Q: What is the starting design, and how does it sit on its target?

A: The target is a DUF1579 domain-containing protein from an Acidobacteriota bacterium: MIFLFCMWMQVPLVEELKPLEFLIGEWETLSVYPDGTQAPGHLTYESVLGGAWIKFTFVGQHPTRPVWEAHGFIHATQEGFESIAIFSSQPPVHMPGHWLSDQGFFRSTNEAGDGGIDYHPEQGAVYQENWQIIDGTRTVTLRTHYRPVQ

The starting design is a 63-residue minibinder: MDSSLLYLFLFYFFGPFSDGSDSSASFIKDEDDLRRFVEKYFGGNEDLEDIIEEFIKEWRKLR

The two are predicted to dock like this:
Amino acid sequence: MIFLFCMWMQVPLVEELKPLEFLIGEWETLSVYPDGTQAPGHLTYESVLGGAWIKFTFVGQHPTRPVWEAHGFIHATQEGFESIAIFSSQPPVHMPGHWLSDQGFFRSTNEAGDGGIDYHPEQGAVYQENWQIIDGTRTVTLRTHYRPVQ
Amino acid sequence: MDSSLLYLFLFYFFGPFSDGSDSSASFIKDEDDLRRFVEKYFGGNEDLEDIIEEFIKEWRKLR
């Protein structure tokens, strides 16, 4: 129960970031690759700097390589959202994003729009899909399941 | 799945989003490089220096 009280002590997100409130928390993740290989990870999203930014930290296993890490921030823009992430094992990335209110999920994309990440709220959990447009078709390239740390 | 597919998916954990040539940098070499990257996209925000300080802190752990 102490863990739940610590989560409620975080600074509330500003109104513009409220659509992304479902991400806030500490998560155990399981990523499933197209060949069925599974990789566990640990992920946090937290409200920072007066609730105007979401900070995230990921540490995960890769199926055949050492642990890899990502750290980043998300904030609201006039057009939607944007994030920057830095990594232990790849160049940094920038991703604009939008909350799709009629469908109830968050979509981030590369700038060309031909690849992205969809984050679906599920009762007390999150379901993530990485995708690419291949031959004009959205093709899921990685699936990640978030479960609350208990 | 063979090794080339695994390398492709590792790069795609956040998608092929860095294939926009002017938005993608090589690996971050030092703190000035990191600052320039963050300033490119988050410049103009009141919290910029706080965000840069946090990125530098995390990047030092990644080295």

All structures and binding outcomes here come from computed models of the complex, not from measurement. The binder's second and third helices lie across the target's strands, with binder F37, Y41, F42, I51 and F55 covering a patch around target W53, F73 and I84. Binder E54 and E58 form salt bridges with target K55. Each design is compared with the parent sequence, the best so far, which stays in place until another beats it.

Q: Estimate whether F17->Y improves, impairs or maintains binding.

A: It likely impairs it severely, leaving no reliable pose. Binder F17, in a loop, only grazes target M95 and I117. The added hydroxyl may be unwelcome among nonpolar groups, but such light contact hardly explains so large a loss.

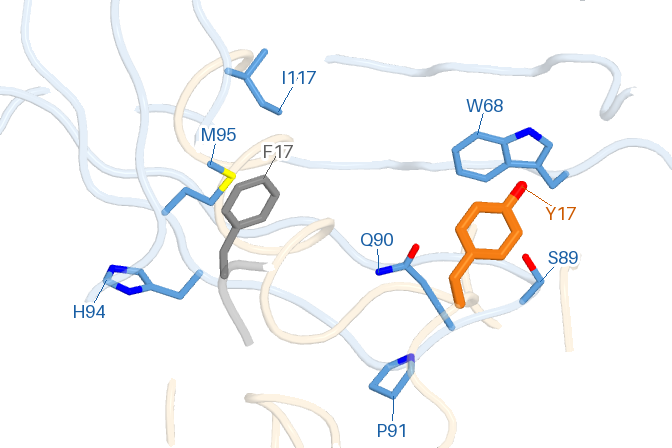
F17->Y is overlaid on the parent pose near target M95 and I117, with the old side chain gray, the new one orange and target residues blue. Dashes in these pictures mark polar contacts in a single prediction; the text goes by what most predictions agree on, which may be fewer bonds.

Q: Up, down or flat: predicted binding after F13->L, L34->I and N45->D?

A: Far down, with no dependable placement. In the parent, first-helix F13 brushes target W68, second-helix L34 brushes target I86, and loop residue N45 rests on target W53. The blame cannot be divided among them.

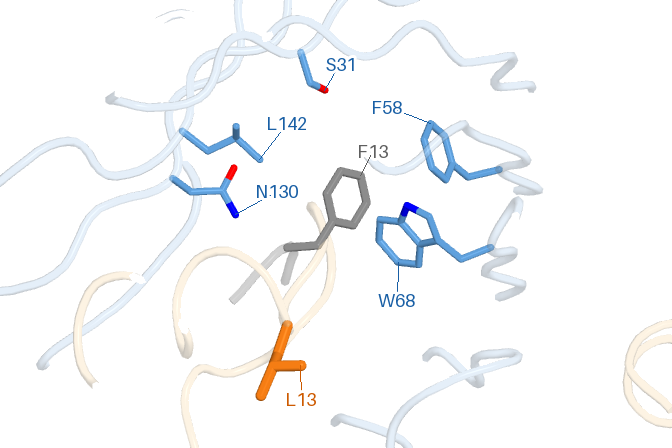
F13->L is overlaid on the parent pose near target F58, W68 and L142.

Q: What do F42->M, N45->Q and L62->K do to the modelled strength of the complex?

A: They weaken it greatly, and the pose becomes uncertain. Binder N45 and second-helix F42 meet target W53, while third-helix L62 lies against target I86 and F87. Losing a ring or charging a nonpolar contact could each hurt, but neither is isolated here.

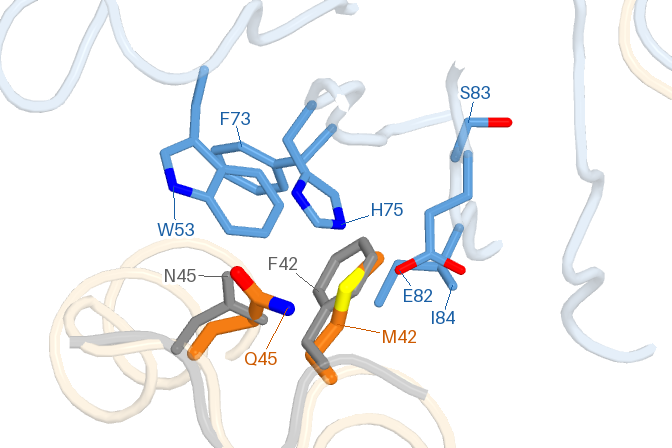
F42->M and N45->Q appear with target W53, H75 and I84.

Q: Does L34->K weaken the predicted interaction?

A: Yes, drastically, and no credible complex emerges. Since binder L34 scarcely reaches target I86, it may mainly support the binder's own fold, where a buried charge would be costly.

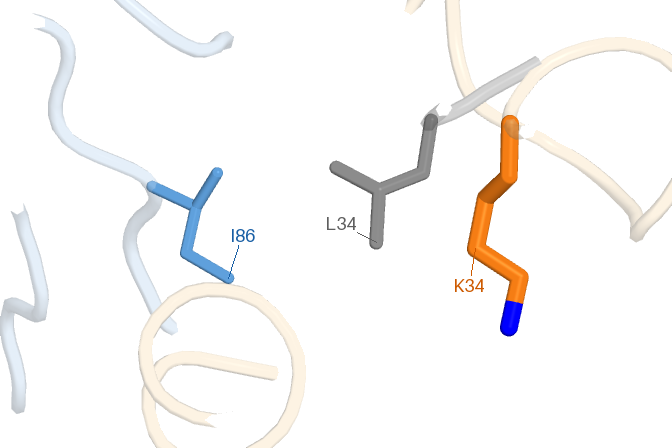
L34->K is overlaid on the parent pose beside target I86.

Q: Is Y41->I expected to weaken or strengthen the binder's grip?

A: Weaken it, by a wide margin. Like the tyrosine, isoleucine touches target I84 and H94 from the second helix, and binder Y7, F11 and Y12 even gain contacts. The contacts leave the loss unexplained, though a flat ring may fit against histidine better than a branched chain does.

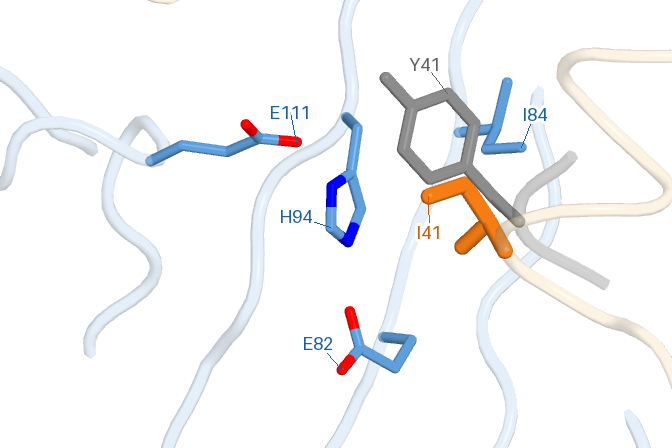
Y41->I appears with target I84 and H94.

Q: Estimate whether G15->D improves, impairs or maintains binding.

A: It likely impairs it. Binder G15, in the loop, only skims target N130. Aspartate lies against target W68 and hydrogen-bonds to it, with a backbone hydrogen bond to target N130 too. Those gains do not account for a decline; perhaps the loop needs glycine's freedom to bend.

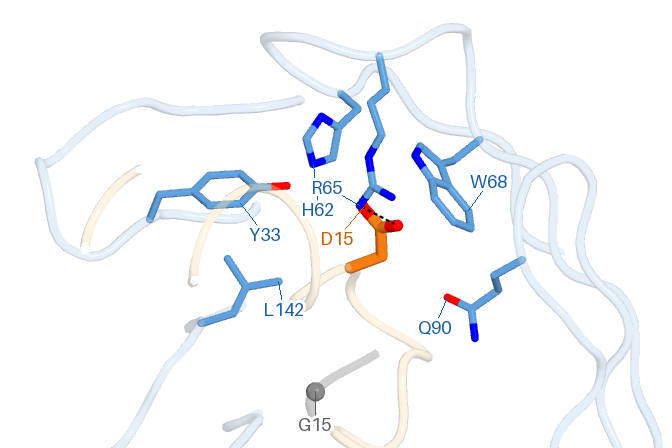
G15->D appears near target R65 and W68, with the old binder overlaid on the new pose.

Q: Up, down or flat: predicted binding after Y12->R, F17->Q and I51->V?

A: Sharply down, without a trustworthy pose. First-helix Y12 has no stable target contact in the parent, F17 grazes target M95 and I117, and third-helix I51 sits against target L49, W53 and F73. Each loses nonpolar bulk, but their separate effects are unknown.

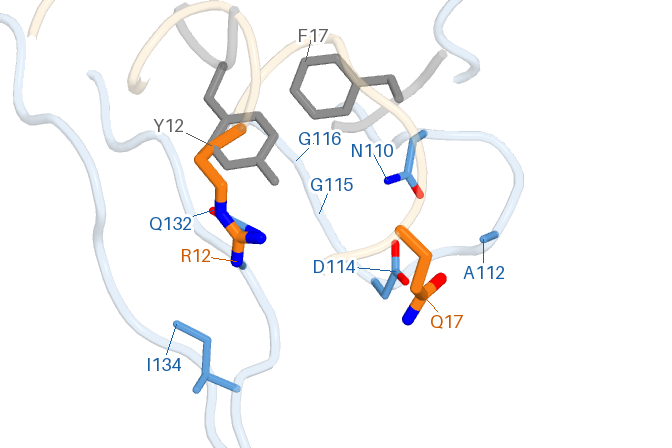
F17->Q and Y12->R are overlaid on the parent pose near target N110, Q132 and I134.

Q: What does F17->V do to the modelled strength of the complex?

A: It weakens it. The pose shifts, and valine trades the faint contact with target M95 and I117 for an equally faint one with target P91, while binder L10 reaches target L142. Valine may be too short to hold the loop in place.

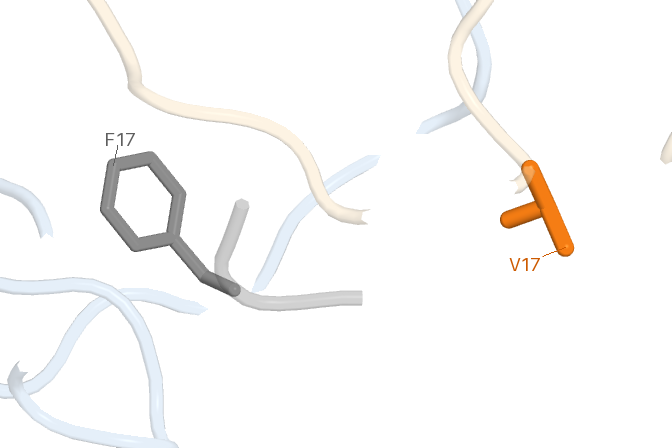
F17->V appears with the old binder overlaid on the new pose and no target residue close enough to draw.

Q: Does Y41->T weaken the predicted interaction?

A: Yes, heavily, and the binder's position becomes unreliable. Small, polar threonine presumably cannot cover target I84 and H94 as tyrosine does. Together with the isoleucine result, this suggests that the ring matters.

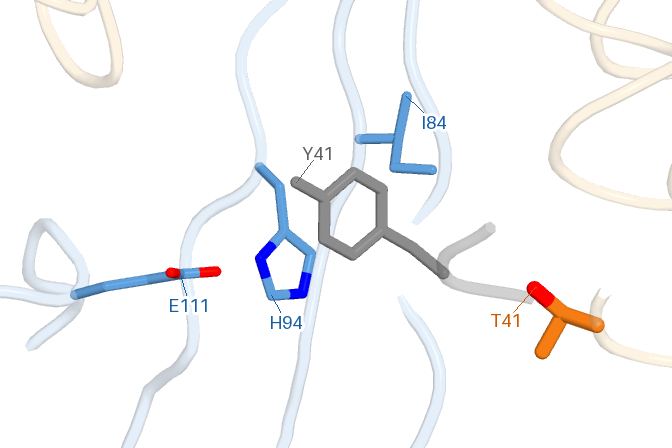
Y41->T is overlaid on the parent pose beside target I84 and H94.

Q: Are M1->F, F13->L and S23->A expected to weaken or strengthen the grip?

A: Weaken it greatly, with no convincing pose. Binder loop residues M1 and S23 make no lasting target contact, and F13 only brushes target W68, so the contacts explain little. F13->L has appeared in an earlier severe loss, but never alone.

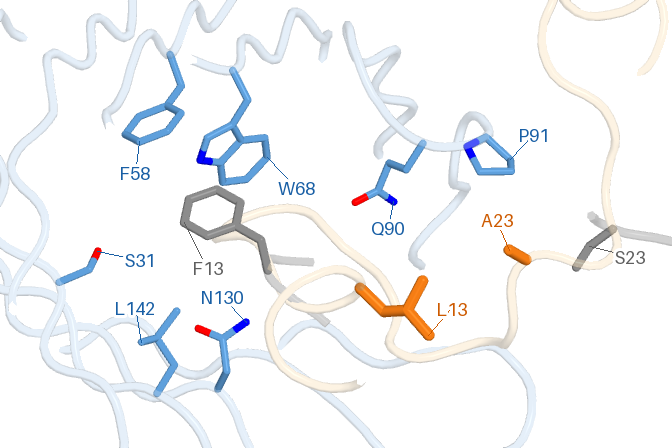
F13->L and S23->A are overlaid on the parent pose near target W68, Q90 and P91.

Q: Estimate whether D19->P improves, impairs or maintains binding.

A: It likely improves it, and this design becomes the parent sequence. Binder D19 only skims target N110. Proline nestles against target V93, M95, T109, N110 and G116, with a backbone hydrogen bond to target Q132, and binder S18 gains contact with target F87. An uncharged ring plausibly suits this partly nonpolar site, and may also stiffen the loop.

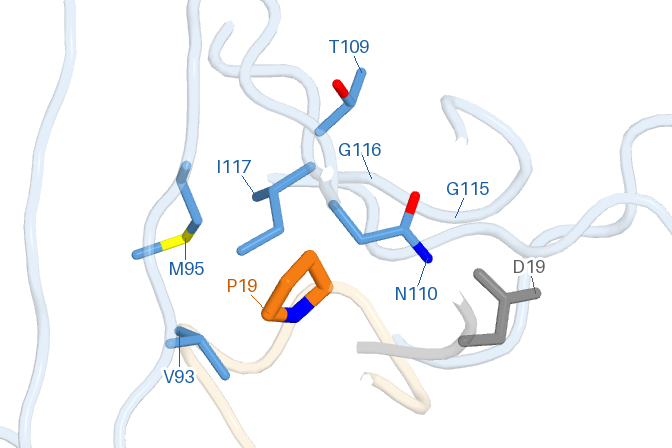
D19->P appears among target V93, M95, T109 and N110, with the old binder overlaid on the new pose.

Q: Up, down or flat: predicted binding after V38->A, Y41->R and E54->R?

A: Far down, with no secure placement. In the parent, second-helix V38 and Y41 cover target I84, and third-helix E54 pairs with target K55. The substitutions trim that cover, remove the ring and turn a charge attraction into likely repulsion. Any of these could contribute.

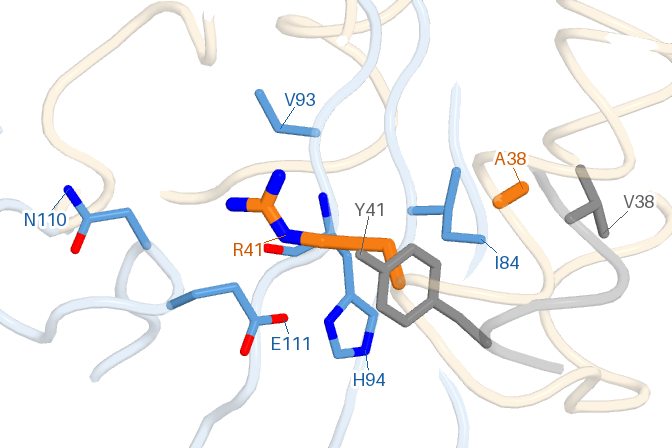
Y41->R and V38->A are overlaid on the parent pose near target I84 and H94.

Q: What does D47->H do to the modelled strength of the complex?

A: Nothing notable, so the parent sequence stays. On the third helix, histidine keeps aspartate's contact with target L49 but loses target W53, hydrogen bond included. Binder F11 and Y12 gain contacts while P19 and F27 lose some, so either the changes offset each other or that bond matters little.

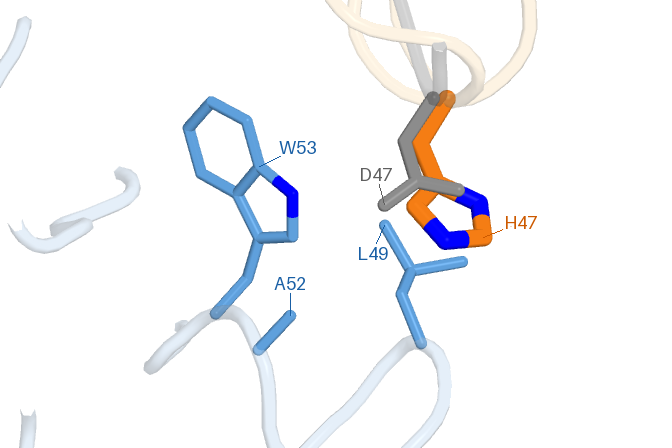
D47->H appears with target L49, A52 and W53.

Q: Does N45->F weaken the predicted interaction?

A: Yes. Phenylalanine keeps asparagine's contact with target W53 and adds target H75, so the contacts offer no explanation. Asparagine may better suit the backbone shape of this loop between helices.

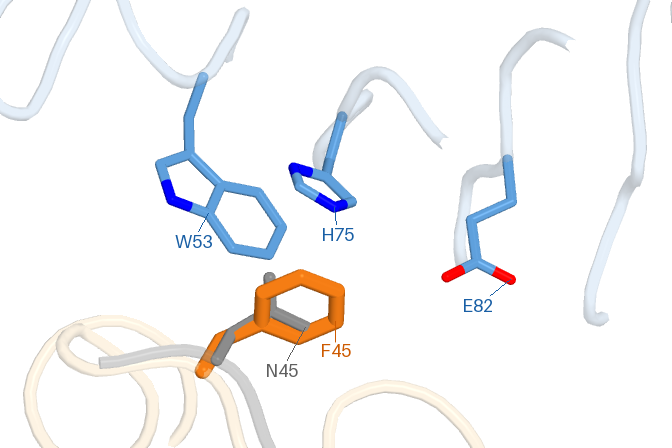
N45->F appears with target W53, H75 and E82.

Q: Is Y7->V expected to weaken or strengthen the grip?

A: Neither; it is essentially unchanged, and the substitution is not kept. First-helix Y7 touches target I134 and T139, whereas valine meets target P34. This position seems able to do without a ring.

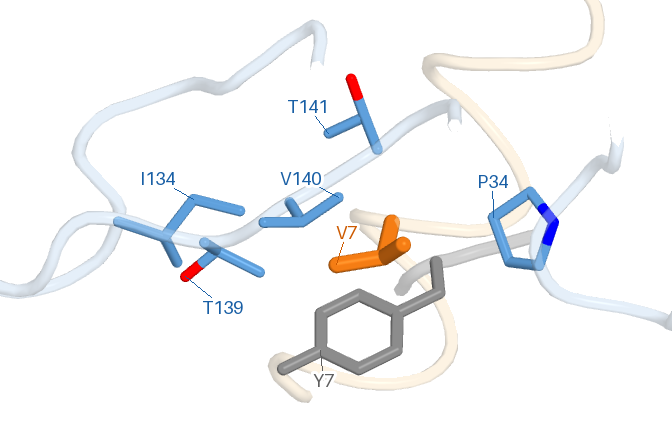
Y7->V appears with target P34, I134 and T139.

Q: Estimate whether F42->Y improves, impairs or maintains binding.

A: It likely impairs it badly. Tyrosine retains target W53, H75 and I84 but loses E82 and S83, and a new backbone hydrogen bond from binder G20 to target Q90 does not compensate. The site probably fits phenylalanine too closely to accept a hydroxyl.

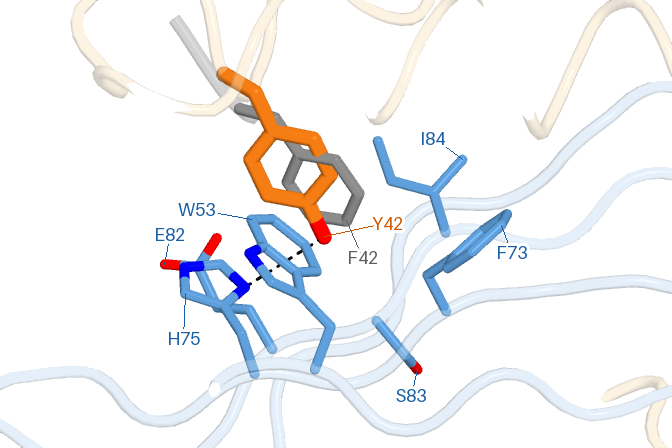
F42->Y appears among target W53, H75, E82, S83 and I84.

Q: Up, down or flat: predicted binding after L62->R?

A: Steeply down. Leucine touches target E69, H71, I86, F87 and S88. Arginine keeps only F87 and S88, although it hydrogen-bonds to the F87 backbone, and binder F11 gains target T141. A long, charged side chain seems a poor replacement for compact nonpolar packing here.

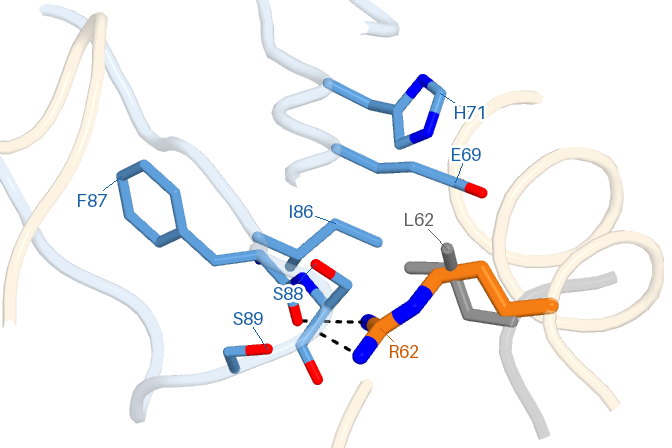
L62->R appears with target E69, H71, I86 and F87.

Q: What do F13->N, F17->L and L62->I do to the modelled strength of the complex?

A: They strengthen it, and all are carried forward. Binder F13 only brushes target R65, W68 and Q90, whereas N13 makes a backbone hydrogen bond to R65. In this parent, F17 lies against target L43, F56, F58 and A70; leucine keeps that nonpolar pocket, exchanging L43 for Y119. I62 preserves leucine's contacts, and binder F11 and Y12 gain others. No single substitution can be credited.

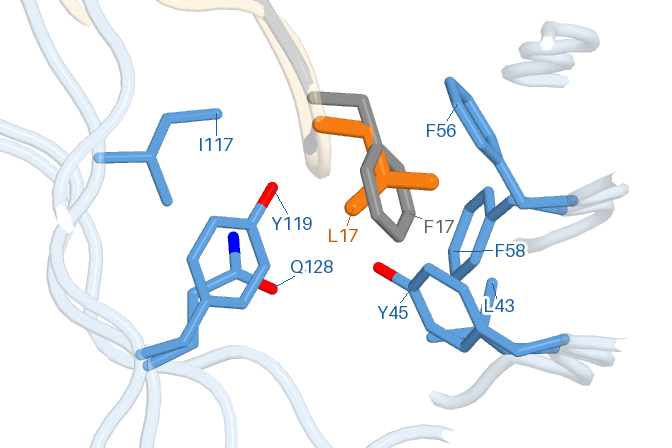
F17->L appears among target L43, F56, F58 and Y119.

Q: Which design is best overall?

A: The last one, which carries F13->N, F17->L, D19->P and L62->I. It is predicted to bind far better than the start, with a confidently modelled interface: MDSSLLYLFLFYNFGPLSPGSDSSASFIKDEDDLRRFVEKYFGGNEDLEDIIEEFIKEWRKIR

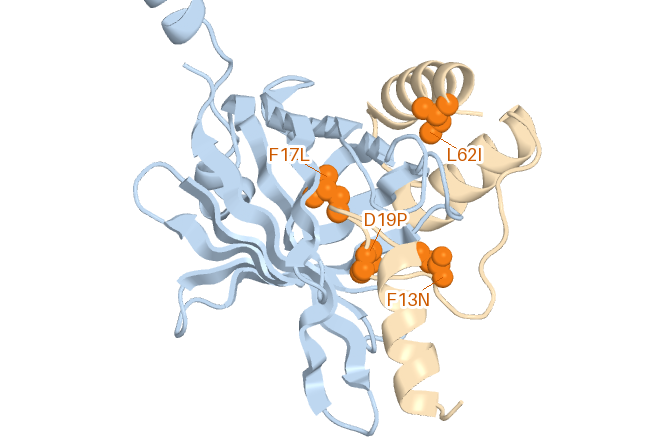
The final complex shows the target in pale blue, the binder in pale orange and the side chains changed from the start as orange spheres.

Q: What does this target want from a binder?

A: The predictions favor helices that cover target W53, F73, I84 and I86 with nonpolar side chains. Tyrosine at binder 41 and phenylalanine at 42 are preferred to the replacements tried, and a compact leucine or isoleucine suits 62. Binder F37, I51 and F55 complete that surface and E54 pairs with target K55, though none is tested alone.

They also favor a loop settled into the target, with glycine at binder 15, a sizeable nonpolar residue at 17 near target F56 and F58, and proline at 19 against target V93 and M95. Binder positions 7 and 47 appear more tolerant.

The models argue against a hydroxyl on the ring at binder 17 or 42, valine at 17, aspartate at 15, a positive charge at 34 or 62, and phenylalanine at 45. An added contact or hydrogen bond does not by itself mean better predicted binding.